The surface this nanobody covers, on a two-component response regulatory protein from Bradyrhizobium, is a methionine-rich helix beside a proline-containing loop, with charged residues around the rim.

Target: MRILVVDDQKDVRAMISMVLRVNQFDVVEAGTATAGLQLFREQAFDAAIVDIYLEESNGLDLVSGLRALMPDLPVVAVSGMSAFDGAAMSDELTRVVYLQKPFRPAELMHAVELARTAVKDNKSAASLSACAG

Starting nanobody: EVQLVESGGGLVQTGGSLRLSCTASGSISSFDMMGWYRQVPGTQYELVAGISSGGSTWYEDSVKGRFTISRDNAKNTLYLQMNSLKPEDTGMYYCAGLLPYTLPPSWGQGTQVTVSS

The two are predicted to dock like this:
């Protein structure tokens, strides 16, 4: 399983990649939304982990671009604590799993599994939403 | 804060071996996960090997069968045994550790490995 990781903070991206690799995933990293989208066009990916606060762009715009290419792409959106203050929970992204920083390795792995389940069944996705939890 | 210090780098010929050590100032058992990264100047860090607190390991394809990562909790030390070294293994090697509630990882200052042809 190959996962695209997009985060402009090198050390956070390194942490995410180590956790995924030790859990036997293939990882391709990008430091920008532009690089992430280019890599996504060049390779097949099974999921994406995207930081909402990218320096050059909104990470949710990147998610929309990736899903234009693969509508059922499993996505984990990572964010700082302020990103969970109400307005960030748009209905437009109901099949996106949100993960708040800081997080533990086990929480990241759980979020990936939730994201994969959420895109397979929209009825099940509502019951598996991180917001419901 | 736990500090990480690498040692064991140096100059070796192709086919040689080195053992890198990473010693922690506190308890190494506090880390959920540890790993070794390497960097050639002007490039990004690349994970070479990782190990979880439960002993699960991962290796980059180019080093599988040649490198072995291990932990010794009693000595507060992470190791990387590097055998059959190649010129492409040349780089600065960094030890990194992930604490359960902390981002980003703890990093060492690095140790240079140079493999001559």
């Amino acid at each position: 399983m190959r996962i695209l990781v997009v985060d402009d903070q090198k050390d956070v991206r390194a942490m995410i990649s180590m956790v995924l690799r030790v859990n036997q995933f293939d990882v391709v990293e990008a430091g920008t939304a532009t690089a992430g989208l280019q890599l996504f066009r060049e390779q097949a990916f099974d999921a994406a982990i995207v930081d909402i606060y990218l320096e050059e762009s909104n990470g949710l715009d990147l998610v929309s671009g990736l899903r234009a290419l693969m509508p059922d792409l499993p996505v984990v959106a990572v964010s700082g604590m302020s990103a969970f203050d109400g307005a960030a929970m748009s209905d437009e992204l109901t099949r996106v799993v949100y993960l708040q920083k800081p997080f533990r390795p086990a929480e990241l792995m759980h979020a990936v599994e939730l994201a994969r389940t959420a895109v397979k069944d929209n009825k099940s996705a509502a019951s598996l939403s991180a917001c419901a939890g | 804060e736990v500090q990480l210090v690498e040692s064991g780098g140096g100059l070796v010929q192709t086919g040689g071996s080195l053992r890198l050590s990473c010693t922690a100032s506190g308890s190494i058992s506090s880390f959920d996960m540890m790993g070794w990264y390497r960097q050639v100047p002007g490039t990004q860090y690349e994970l070479v090997a990782g190990i979880s607190s439960g002993g699960s390991t991962w290796y980059e394809d180019s080093v599988k069968g040649r490198f072995t990562i291990s932990r010794d909790n009693a000595k507060n030390t992470l190791y990387l045994q590097m055998n059959s070294l190649k010129p492409e293994d040349t780089g600065m090697y960094y030890c990194a550790g992930l604490l359960p509630y902390t981002l980003p990882p703890s990093w060492g200052q690095g140790t240079q490995v140079t493999v001559s042809s």

Numbering runs sequentially along each chain, without an antibody scheme. All structures and outcomes here are computed, and none has been measured. Replacements are always in the binder, and each design is built on and compared with the current lead, initially the starting nanobody.

Would glycine 35 to isoleucine and glycine 50 to arginine tighten or loosen the grip on the target? Loosen it sharply, the prediction says. These glycines, in CDR1 and CDR2, graze the target's Met18 and Val22 respectively. The variant cannot be placed reliably, perhaps because the new side chains lack room.

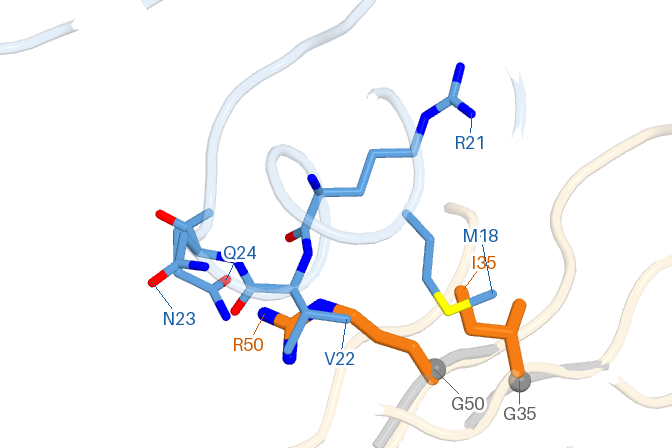
Arg50 and Ile35 overlaid on the earlier pose near target Met18 and Val22, with old side chains gray, new ones orange and target residues blue. In every panel, a dashed line is a polar contact in that particular model; the text counts only contacts that most of the models share.

Would glycine 50 to glutamine with serine 52 to glycine make a stronger or weaker candidate? Much weaker, it seems. Both CDR2 positions lightly brush the target's Val22. No dependable binding arrangement emerges, possibly through crowding or a floppier loop.

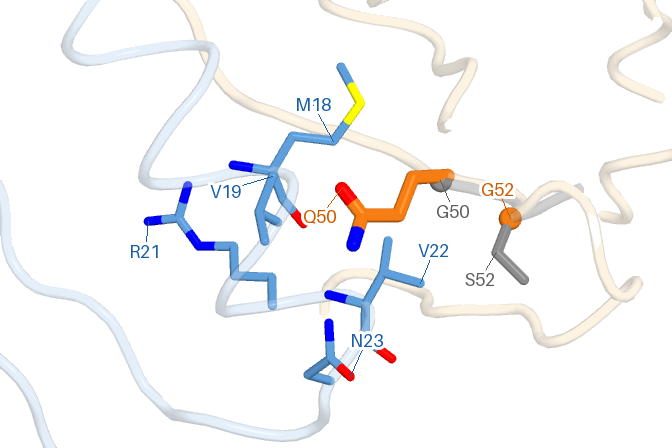
Gln50 and Gly52 overlaid on the earlier pose near target Val22.

What are proline 100 to arginine and proline 104 to arginine likely to do to binding? Likely diminish it. In CDR3, Pro100 skims the target's Arg104, while Pro104 rests against its Asp11. The variant's placement is uncertain; like-charge repulsion at 100 or lost loop rigidity could contribute.

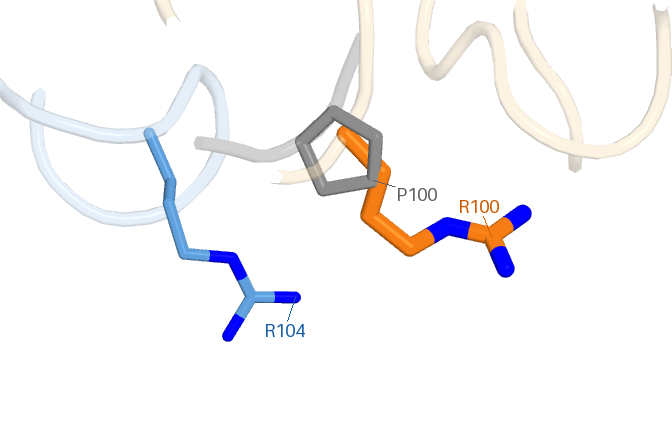
Proline 100 to arginine beside target Arg104.

True or false: leucine 98 to glutamine with proline 104 to alanine weakens binding? False: predicted binding improves, and this becomes the current lead. In CDR3, Gln98 keeps the target's Met15 but loses Met18, and Ala104 only grazes its Asp11. Elsewhere, binder Met33 gains target Pro105, while binder Leu103 loses Met15. These contacts don't explain the gain.

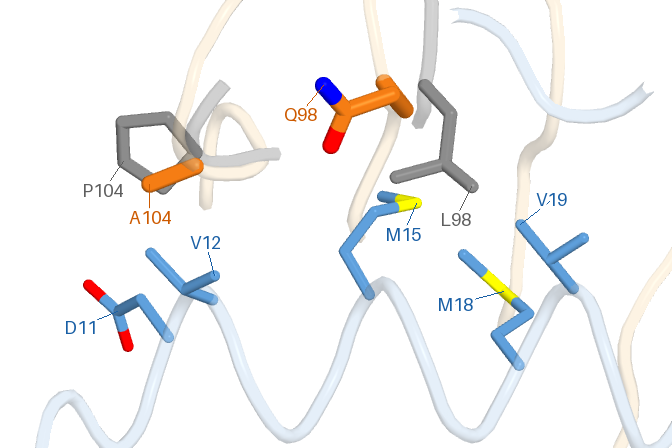
Gln98 and Ala104 near target Asp11, Met15 and Met18.

Do methionine 33 to isoleucine and glutamine 98 to tryptophan favour or disfavour binding? They favour it strongly in the model, and both carry forward into the current lead. Ile33, in CDR1, keeps the target's Met18, Val19 and Val22 but loses its Pro105. Where Gln98 meets only Met15, Trp98 spans Ala14, Met15 and Met18. Covering this greasy helix plausibly outweighs losing the hydrogen bond from framework Tyr37 to Ala14's backbone, though neither replacement can take sole credit.

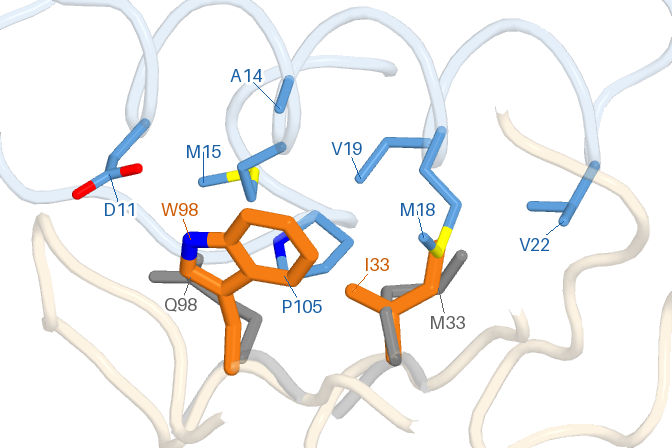
Ile33 and Trp98 with target Ala14, Met15, Met18, Val19 and Val22.

Should I prioritize tyrosine 101 to aspartate with threonine 102 to arginine? No, predicted binding falls steeply. In CDR3, Tyr101 lies along the target's Pro102, Phe103, Arg104 and Glu107, hydrogen-bonding to the last, while Thr102 just brushes Pro102. The variant has no trustworthy placement, perhaps because aspartate cannot cover what the ring does.

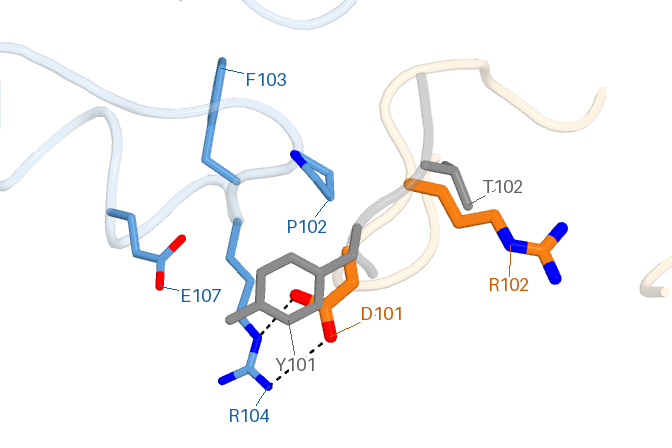
Asp101 and Arg102 near target Pro102, Phe103, Arg104 and Glu107.

Would tryptophan 98 to leucine and leucine 103 to phenylalanine tighten or loosen the grip? Loosen it greatly, by prediction. Leu98 keeps the target's Met15 and Met18 but loses Ala14. Phe103, in CDR3, keeps the target's Lys101 and Pro102 but loses Val12. Gains elsewhere, including Tyr37's restored hydrogen bond, apparently cannot compensate.

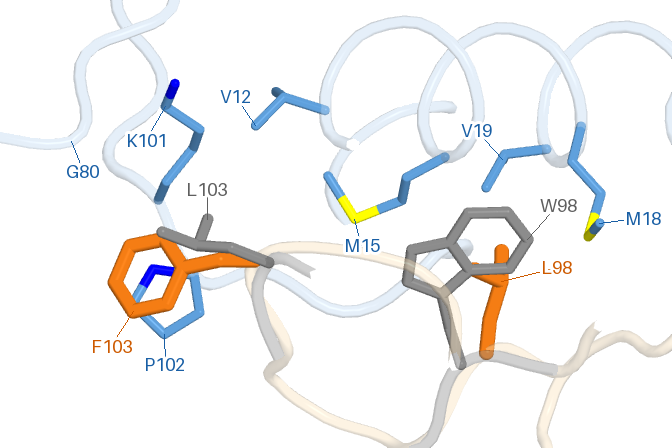
Phe103 and Leu98 with target Val12, Met15, Met18, Lys101 and Pro102.

Would glycine 35 to lysine with threonine 57 to leucine be a stronger or weaker candidate? Far weaker, it appears, with no credible docking arrangement. Lysine puts bulk and charge beside the target's nonpolar Met18. Thr57, in CDR2, bonds to the target's Gln24 through its backbone, which leucine could also offer, so suspicion leans toward position 35.

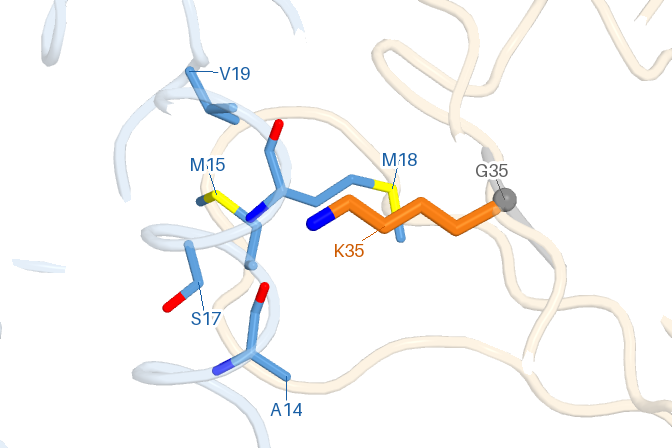
Lys35 overlaid on the earlier pose near target Met15 and Met18.

What are serine 56 to arginine and tryptophan 98 to leucine likely to do? Likely diminish binding a great deal. CDR2's Ser56 hardly reaches the target's Val22, whereas Arg56 hydrogen-bonds to its Asn23. Leu98 again loses Ala14, suggesting that a bond at the rim cannot replace central packing.

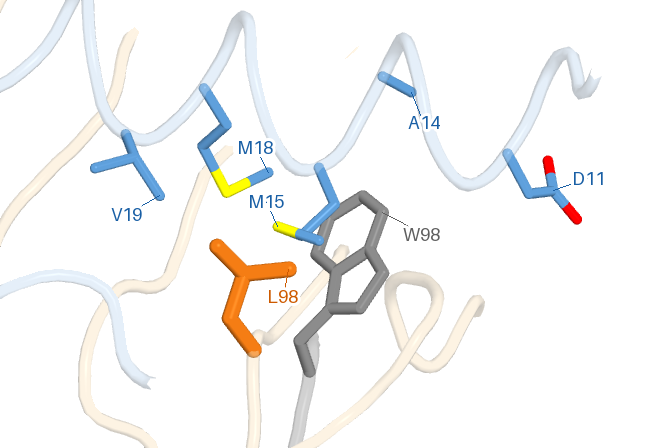
Tryptophan 98 to leucine near target Ala14, Met15 and Met18.

True or false: tryptophan 98 to leucine with proline 105 to valine weakens binding? True, and the predicted drop is large. The lead's Trp98 covers the helix, and its CDR3 Pro105 leans on the target's Asp11. The variant cannot be positioned with confidence; losing the proline may also change the loop's shape.

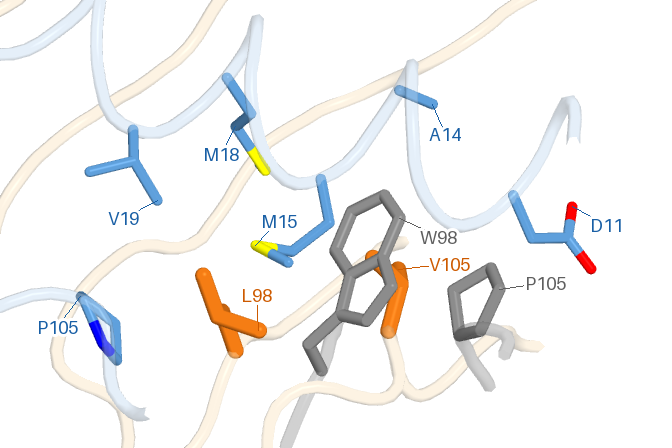
Leu98 and Val105 near target Asp11, Met15 and Met18.

Do glycine 50 to methionine and tryptophan 58 to glutamate favour or disfavour binding? They heavily disfavour it in the model, leaving no reliable arrangement. Gly50 sits close to the target's Met18 and Val22, and CDR2's Trp58 covers its Arg21 and Val22. Glutamate could pair with that arginine, but crowding or lost ring packing may dominate.

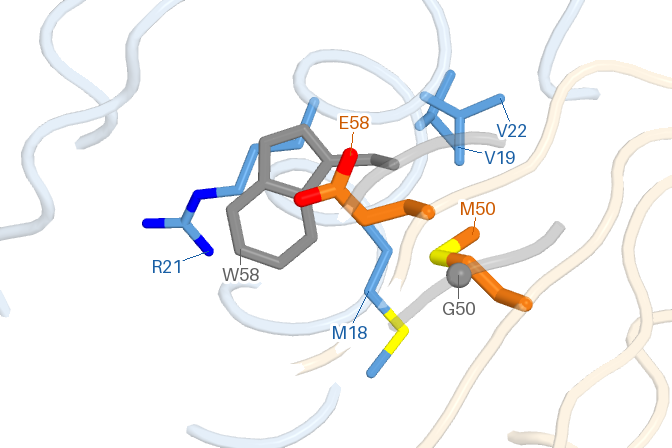
Met50 and Glu58 near target Met18, Arg21 and Val22.

Should I prioritize tryptophan 98 to tyrosine with leucine 103 to tyrosine? No, binding is expected to fall. Tyr103 keeps leucine's contacts, adds the target's Met15 and Phe103, and hydrogen-bonds to the latter's backbone. Tyr98, however, loses Ala14, hinting that a smaller ring is an incomplete substitute.

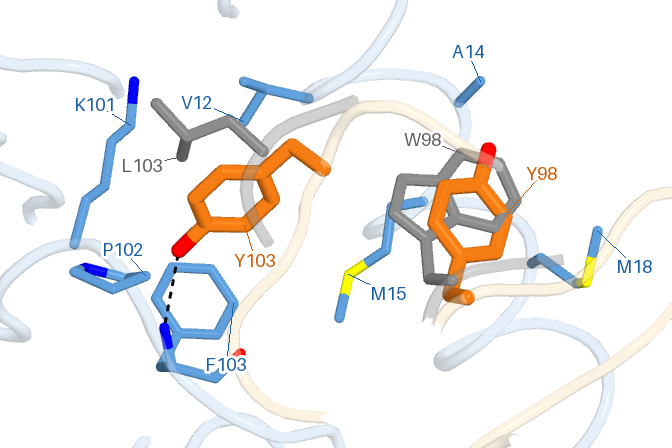
Tyr103 and Tyr98 with target Ala14, Met15, Pro102 and Phe103.

Would isoleucine 33 to serine and tryptophan 98 to leucine tighten or loosen the grip? Loosen it considerably, the model suggests. Small, polar Ser33 keeps the target's Met18 but loses Val19 and Val22, and Leu98 loses Ala14. Binder Asp32's salt bridge to target Arg104 also goes. Added hydrogen bonds from framework Tyr37 and Tyr45 seem a poor trade.

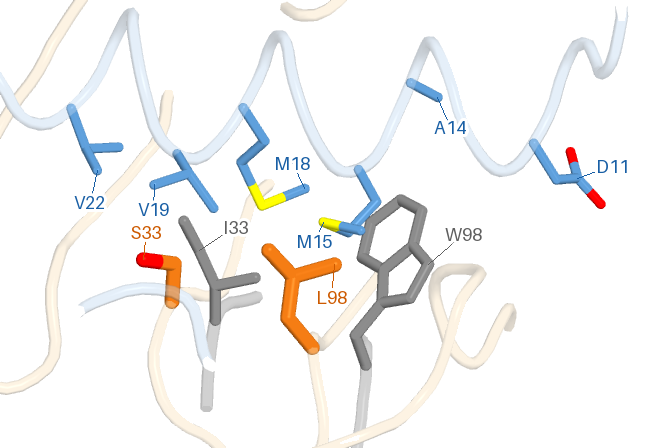
Leu98 and Ser33 with target Ala14, Met18, Val19 and Val22.

Would glycine 50 to arginine with tyrosine 101 to valine be a stronger or weaker candidate? Much weaker, it seems, and its placement is unresolved. Arginine may crowd the target's Met18 and Val22, while valine lacks the ring and hydroxyl that engage its Pro102 through Arg104 and Glu107.

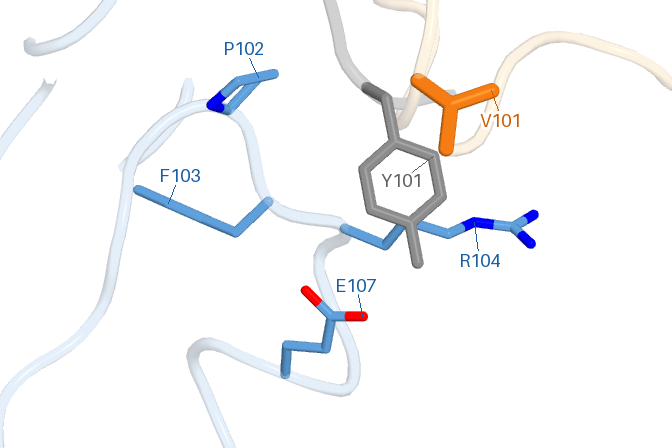
Val101 overlaid on the earlier pose near target Pro102, Phe103, Arg104 and Glu107.

What are aspartate 32 to glutamate and threonine 102 to aspartate likely to do? Likely diminish binding substantially. In CDR1, Glu32 preserves the salt bridge to the target's Arg104 and the contact with its Pro105. Asp102 loses only a faint touch on target Pro102. The contacts leave this drop unexplained.

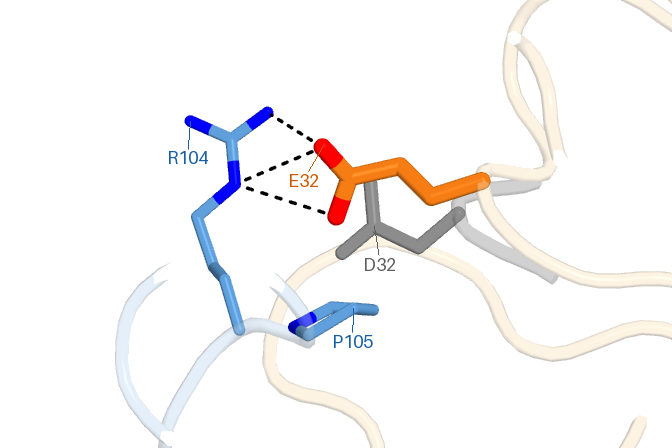
Aspartate 32 to glutamate beside target Arg104 and Pro105.

The best design overall carries methionine 33 to isoleucine, leucine 98 to tryptophan and proline 104 to alanine. It has a confidently modelled interface and far better predicted binding than the start.

Final nanobody: EVQLVESGGGLVQTGGSLRLSCTASGSISSFDIMGWYRQVPGTQYELVAGISSGGSTWYEDSVKGRFTISRDNAKNTLYLQMNSLKPEDTGMYYCAGWLPYTLAPSWGQGTQVTVSS

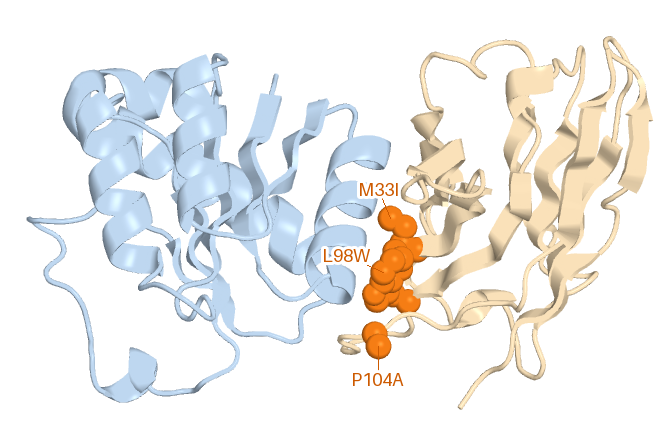
The final complex, with the target pale blue, the binder pale orange and side chains that differ from the start as orange spheres.

For this target, the predictions favour broad nonpolar coverage of the helix: binder Trp98 over Ala14, Met15 and Met18, Ile33 against Met18, Val19 and Val22, and Trp58 over Arg21 and Val22. Along the target's loop, they favour an aromatic hydrogen-bond donor at binder position 101, leucine at 103, and Asp32 facing Arg104.

They argue against enlarging the binder's glycines at 35 and 50, shrinking residues 98 or 101, and trading nonpolar packing for peripheral hydrogen bonds. Because replacements come in pairs, each single-position preference remains an inference.